Scientist: A lone phenylalanine sits among the aspartates of a mostly helical site on YfcL, an uncharacterized Escherichia coli protein. That is our target, and the binder is a nanobody.

The target sequence is: MIAEFESRILALIDGMVDHASDDELFASGYLRGHLTLAIAELESGDDHSAQAVHTTVSQSLEKAIGAGELSPRDQALVTDMWENLFQQASQQ

The starting nanobody is: QLQLVESGGGLVQAGGSMRLSCAASGTISNSIMGWHRQAPGKQRELVAKIFLGAMKYDDSVKGRFTISRDNTKNTVYLQMNSLKVEDTAVYYCAAISRSYPYKTYWGQGTQVTVSS

Structure prediction before any mutation:
Amino acid sequence: MIAEFESRILALIDGMVDHASDDELFASGYLRGHLTLAIAELESGDDHSAQAVHTTVSQSLEKAIGAGELSPRDQALVTDMWENLFQQASQQ
Amino acid sequence: QLQLVESGGGLVQAGGSMRLSCAASGTISNSIMGWHRQAPGKQRELVAKIFLGAMKYDDSVKGRFTISRDNTKNTVYLQMNSLKVEDTAVYYCAAISRSYPYKTYWGQGTQVTVSS
Repeated sequence: MIAEFESRILALIDGMVDHASDDELFASGYLRGHLTLAIAELESGDDHSAQAVHTTVSQSLEKAIGAGELSPRDQALVTDMWENLFQQASQQ
Repeated sequence: QLQLVESGGGLVQAGGSMRLSCAASGTISNSIMGWHRQAPGKQRELVAKIFLGAMKYDDSVKGRFTISRDNTKNTVYLQMNSLKVEDTAVYYCAAISRSYPYKTYWGQGTQVTVSS
């Protein structure tokens, strides 16, 4: 169920915040927004797989990057964190 | 250029409460907002930071202080409870912008004095 998958990712984010660097605090907060939006979009559709979550969040990030929202450094930070969180949540 | 103005400081007895406010002259949505403090003769130290719903606190204030933000008012708050004499300091609001020019902006500071 995609709600359980979202919850796992959010728990990973919450677990890092107490000791997060400024970069990690920014990237995790940024990703939380994109994840929440992507899950809401997917819940209205037919594909509720983890791969659909990955695709939808990644496309949302690509759109924001194309709109100039993030510095090149912050683009790398957000993208790397997303892939790590996705892999960790998928192993559970 | 972002300007930050703190308010709400003053004199309070130990065990008391106080709420600080920081009004920003523009949007803070893409900034990590924070509170720092500087006691006499000491270096400025982190108290709390917030970005969106993520909040980080120095260990010395956990459970006693709460940072929050209202992006519609471009305002950040620090609720301070169970105040101790060692909380006496000038409290500064900070904005760490993740947008060009990637600067850290500081307010003028507000004095908090906790008497025993």

How do they meet?

Colleague: The structures and the effects on binding are all computed, and none has been tested experimentally. Numbering runs sequentially along each chain, with no antibody scheme. That phenylalanine, target F26, lies against binder F51 in CDR2 and R98 in CDR3. Binder K49 forms a salt bridge with target D22.

Scientist: What does the first trial, R98M in the binder's CDR3, do?

Colleague: Predicted binding is reduced. Besides touching F26, the arginine forms salt bridges with target D23 and D74, despite the like charge of target R73 nearby. Methionine cannot pair with those acids, which may be why no reliable pose emerges. The starting nanobody remains the working design.

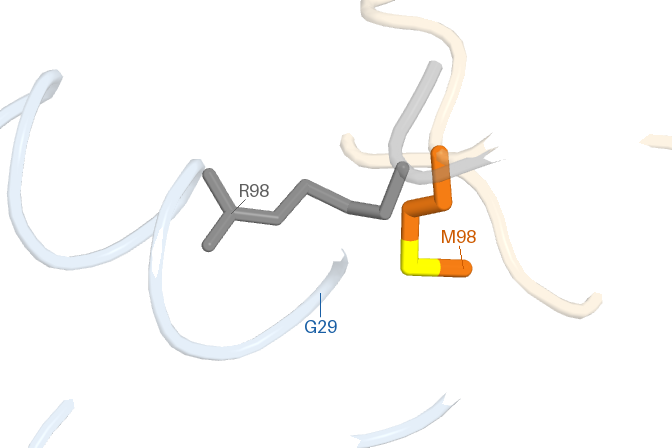
R98M near target G29, with the old binder laid onto the new pose, the old side chain gray, the new one orange and target residues blue. Dashes in these pictures mark polar contacts in a single prediction; the description keeps to bonds found in a majority of the models.

Scientist: And M55F, in CDR2?

Colleague: Predicted binding is essentially unchanged, so M55 stays. The methionine only grazes target V17 and L25. The variant's placement is uncertain, so contacts offer little explanation.

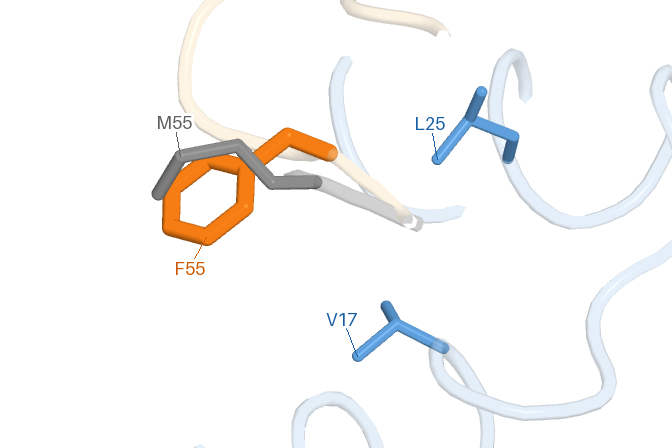
M55F beside target V17 and L25.

Scientist: What about A54L in CDR2 together with S99G in CDR3?

Colleague: The pair is predicted to bind much more tightly, and both enter the working design. Alanine hardly reaches target V17 and L25, whereas leucine nestles against them and against I13, S28, G29 and R32. Binder L52 also gains a backbone hydrogen bond to target R32. Leucine plausibly fills a nonpolar hollow. Position 99 has no lasting contact either way, but this trial cannot separate the mutations.

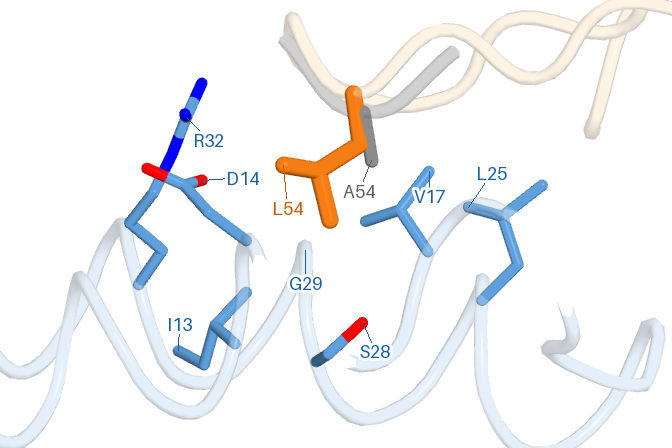
A54L among target I13, V17, L25, S28, G29 and R32.

Scientist: How does L54V compare?

Colleague: It is strongly disfavored by the calculation. Valine still meets target I13, V17, L25 and G29, but misses S28 and R32, and binder L52 loses its backbone hydrogen bond. The shorter side chain seems to underfill the hollow, and new hydrogen bonds from binder Y102 to target S71 and D74 do not compensate. Leucine stays.

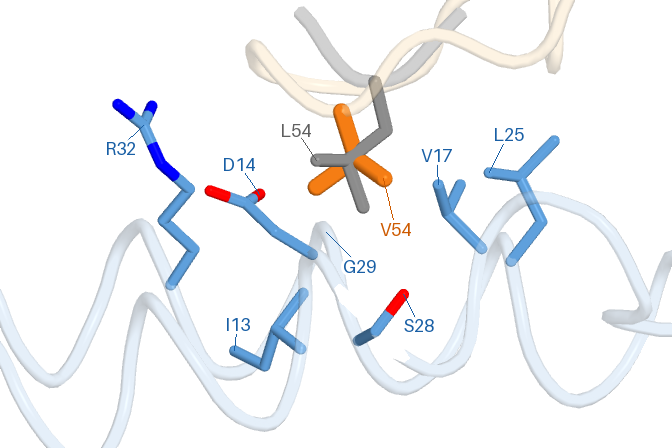
L54V with target I13, V17, L25, S28, G29 and R32.

Scientist: What happens with L54A and K56A, both in CDR2?

Colleague: Predicted binding is greatly reduced, and neither is kept. In the working design, L54 rests on the target patch around V17 and L25, while K56 hydrogen-bonds to the backbone of target A20. The double alanine variant cannot be placed with confidence, and each mutation's share is unclear.

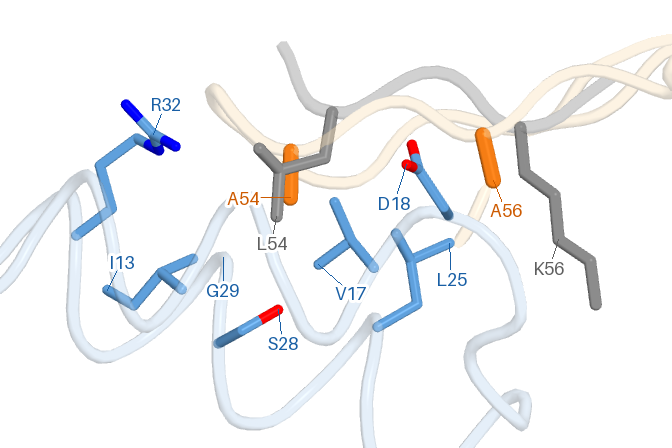
L54A and K56A near target V17, D18, L25 and R32.

Scientist: And L54A paired with L52G, in the same loop?

Colleague: That variant is predicted to bind more weakly, so both leucines remain. L52 lies against target G29 and makes the backbone hydrogen bond to R32, while glycine merely brushes G29. Alanine only skims the hollow, and binder F51 loses contact with target L25. Looser packing is a likely cause, though neither mutation is isolated.

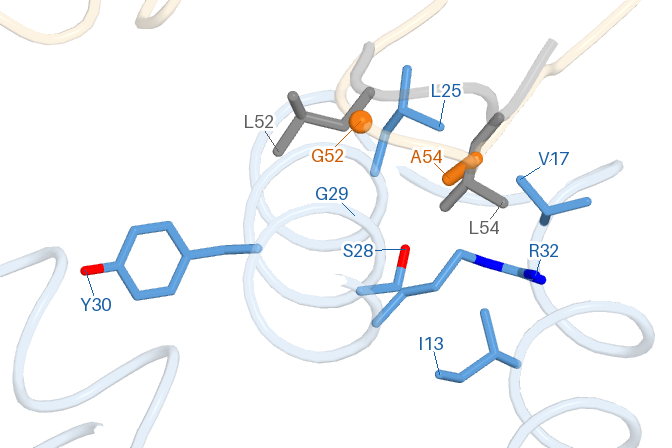
L54A and L52G near target V17, L25, G29, Y30 and R32.

Scientist: What does K56V do?

Colleague: Predicted binding is slightly improved, and V56 joins the working design. It trades lysine's hydrogen bond to the target A20 backbone for nonpolar contact with V17 and L25. Binder K49 now bonds to that backbone instead, and binder D59 to target H19, although L54 slips off target I13. These exchanges may explain why the gain is small.

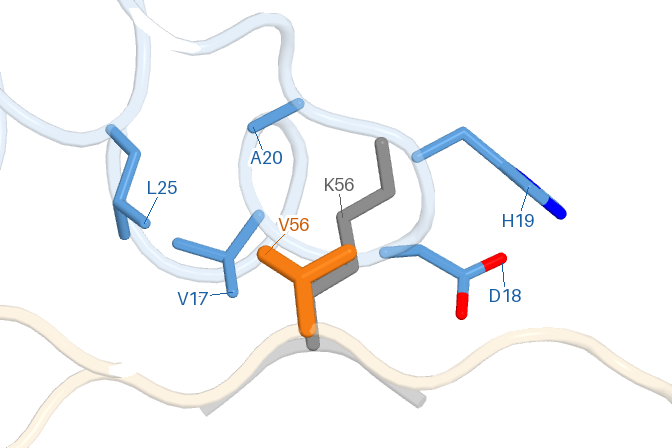
K56V beside target V17, H19, A20 and L25.

Scientist: And V56M at that same position?

Colleague: The calculation strongly disfavors it, so valine is retained. Methionine lies against target D18 instead of V17 and L25. The hydrogen bonds from binder K49 and D59 disappear, even as L54 regains target I13. A compact, branched side chain appears to fit here better than a long, flexible one.

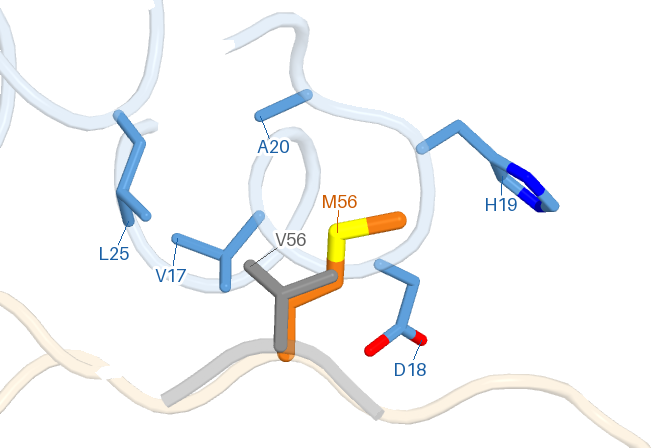
V56M with target V17, D18, H19, A20 and L25.

Scientist: How does L54Q fare?

Colleague: Predicted binding is reduced, and the mutation is dropped. Glutamine hydrogen-bonds to target S28 and R32 and still touches V17, but gives up L25 and G29. Binder F51 and L52 lose target G29 too. The new polar bonds apparently do not repay the lost packing.

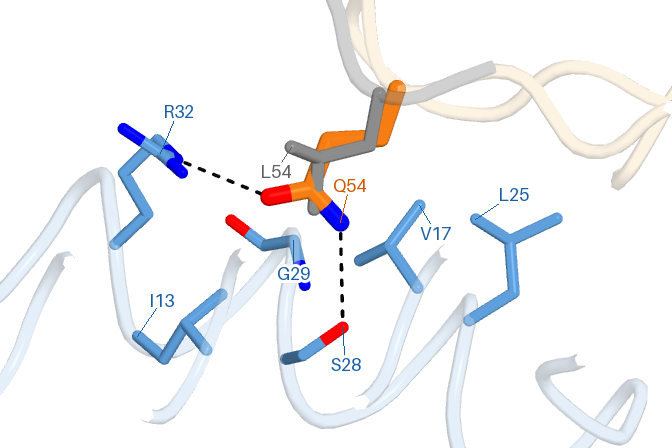
L54Q among target V17, L25, S28, G29 and R32.

Scientist: What about L52R in CDR2?

Colleague: It is slightly favored by the calculation and is carried forward. Arginine keeps the backbone hydrogen bond to target R32 but loses leucine's contact with G29, so the contacts do not explain the gain. Added positive charge might suit this acidic target, but that is conjecture.

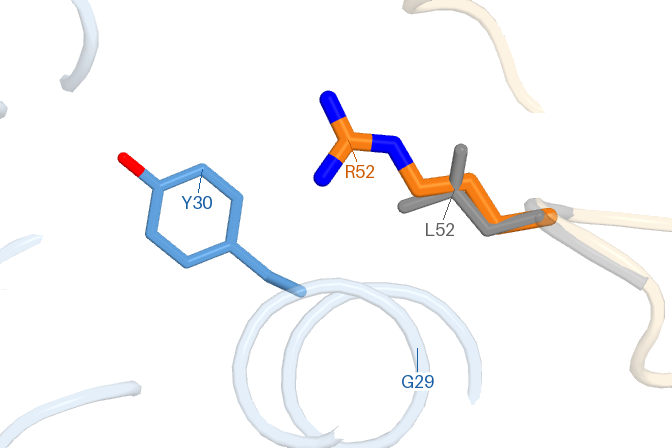
L52R beside target G29 and Y30.

Scientist: And Y100S, over in CDR3?

Colleague: Predicted binding is about the same, and the working design keeps tyrosine. Its ring only brushes target S71 and P72, and serine makes no persistent contact. Binder Y102 picks up target R73, while binder I32 loses target F26. The ring at position 100 seems to contribute little.

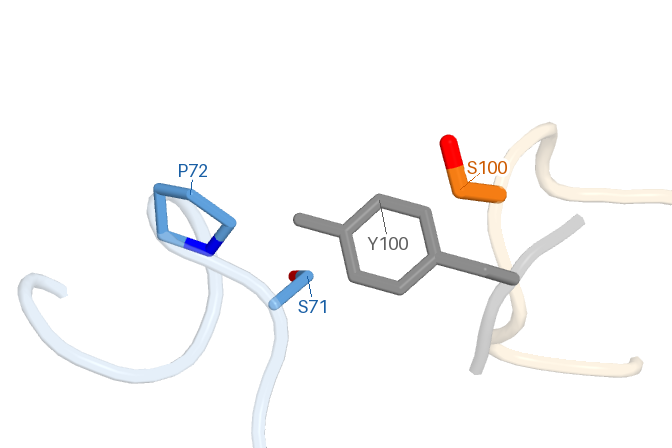
Y100S near target S71 and P72.

Scientist: What comes of L54A with V56L?

Colleague: The variant is predicted to bind far more weakly and is set aside. Binder L54 and V56 jointly cover target V17 and L25. With one shortened and the other lengthened, there is no dependable pose, suggesting that bulk at 56 cannot replace bulk at 54.

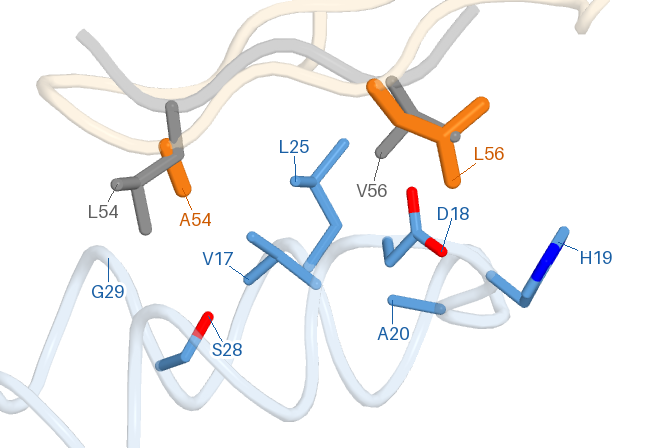
L54A and V56L near target V17, H19, L25 and S28.

Scientist: And L54A alone?

Colleague: Predicted binding is sharply reduced, so L54 stays. Leucine touches target V17, L25, S28 and R32, while alanine retains only V17. Binder R52 also loses its backbone hydrogen bond to R32. Because binder G99 is still present, this isolates the leucine and supports its role in the earlier paired gain.

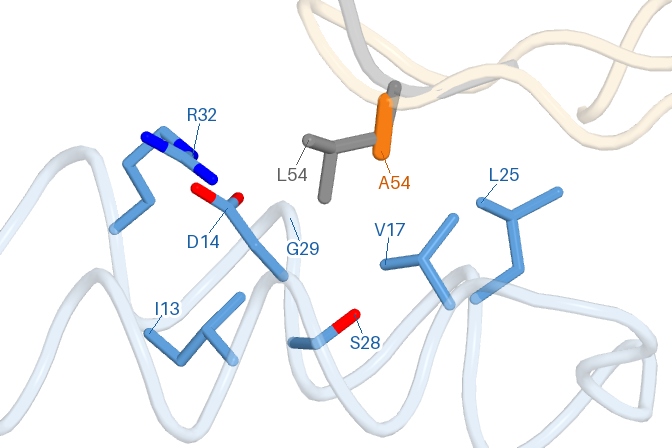
L54A among target V17, L25, S28 and R32.

Scientist: What does K49E, at the start of CDR2, do?

Colleague: It is heavily disfavored by the calculation and is not kept. Lysine pairs with target D22, hydrogen-bonds to the A20 backbone and rests against L25. Glutamate would bring a negative charge toward D22 and cannot donate that hydrogen bond. This probably matters, though the variant has no trustworthy pose to inspect.

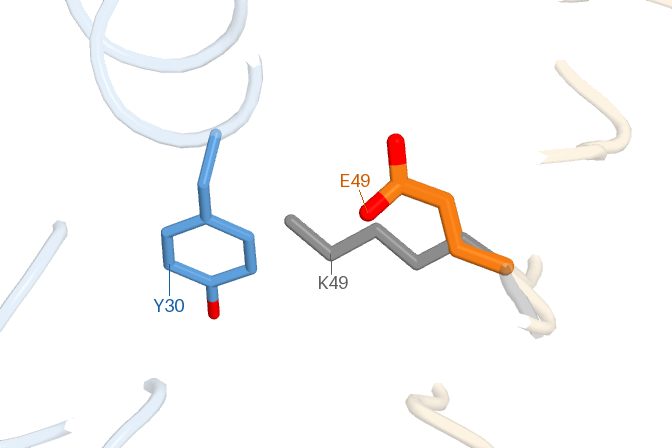
K49E with target Y30, the old binder laid onto the new pose.

Scientist: How about L54T?

Colleague: Much weaker binding is predicted, leaving the working design as it is. Threonine touches target V17 and L25 and hydrogen-bonds to R32, but loses S28. Binder R52 loses its backbone bond, and V56 parts from target V17. Like valine, threonine may be too short for the hollow.

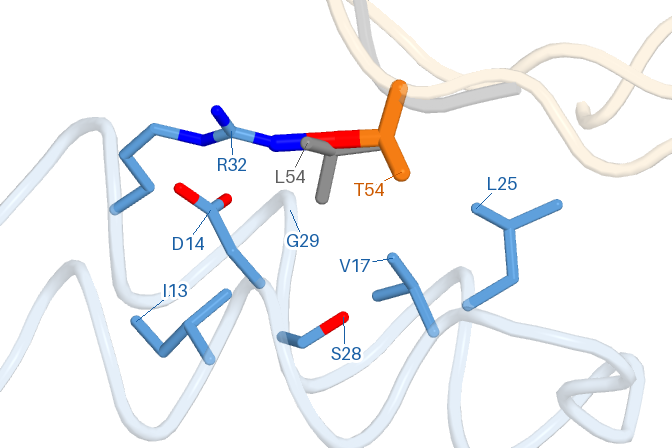
L54T with target V17, L25, S28 and R32.

Scientist: What happens with S31H in CDR1, G53E in CDR2, and Y100D and Y102T in CDR3, all together?

Colleague: Predicted binding is improved, and all four enter the working design. Where glycine scarcely meets target R32, E53 forms a salt bridge with it, while binder R52 and L54 lose their contacts with that arginine. D100 only grazes target S71, and positions 31 and 102 have no stable contact before or after. The salt bridge is a plausible cause, but no single mutation can be credited.

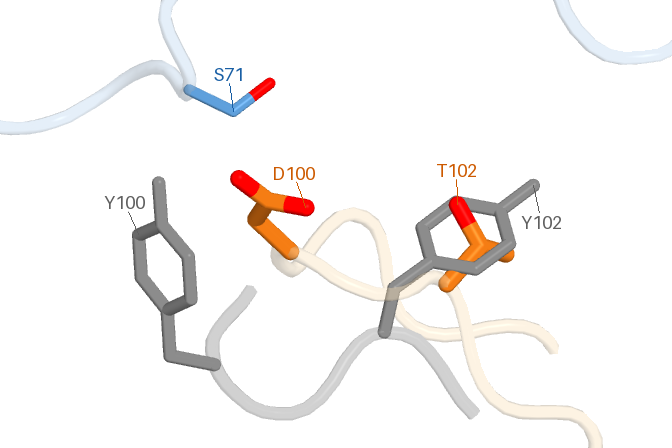
Y100D and Y102T near target S71, with the old binder laid onto the new pose.

Scientist: And K49S?

Colleague: Predicted binding is greatly reduced, so lysine stays. Serine is uncharged and probably too short to reproduce its contacts with target A20, D22 and L25, and the pose becomes uncertain. Together with K49E, this suggests that losing lysine is costly even without charge reversal.

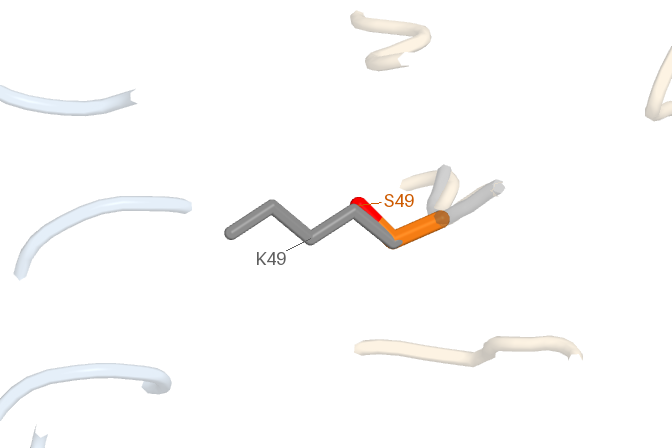
K49S, with the old binder laid onto the new pose and no target residue close enough to draw.

Scientist: Which design comes out best overall?

Colleague: The one carrying S31H, L52R, G53E, A54L, K56V, S99G, Y100D and Y102T. It is predicted to bind far more tightly than the start, with a confidently modeled interface.

Its sequence is: QLQLVESGGGLVQAGGSMRLSCAASGTISNHIMGWHRQAPGKQRELVAKIFRELMVYDDSVKGRFTISRDNTKNTVYLQMNSLKVEDTAVYYCAAISRGDPTKTYWGQGTQVTVSS

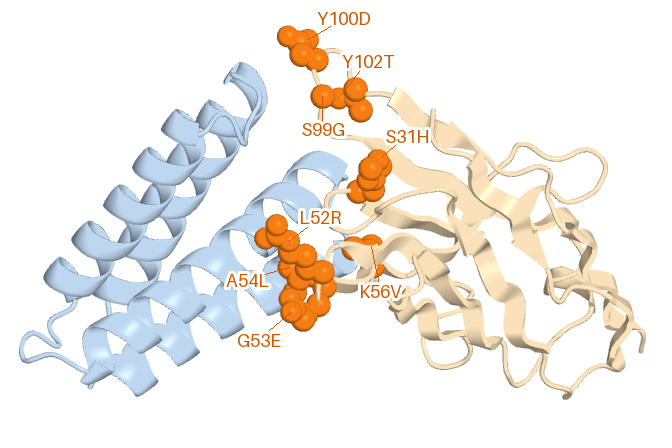
The final complex, with the target pale blue, the binder pale orange and side chains that differ from the start as orange spheres.

Scientist: So what does this target want from a binder?

Colleague: The predictions favor a nonpolar center in CDR2 bordered by matching charges. Binder L54 fills the hollow by target I13, V17, L25, S28 and G29, with compact V56 beside it. Binder F51, never varied, covers target L25, F26 and G29. Around them, the predictions favor binder K49 facing target D22, and R98 facing target D23 and D74. Binder R52, finally resting on target Y30, is a slight preference. Salt bridges from binder E53 to target R32 and from framework K62 to target D18 also appear, though neither is tested alone. The changes to avoid are shorter or polar side chains at 54, methionine at 56, and loss of the long, positive side chains at 49 and 98.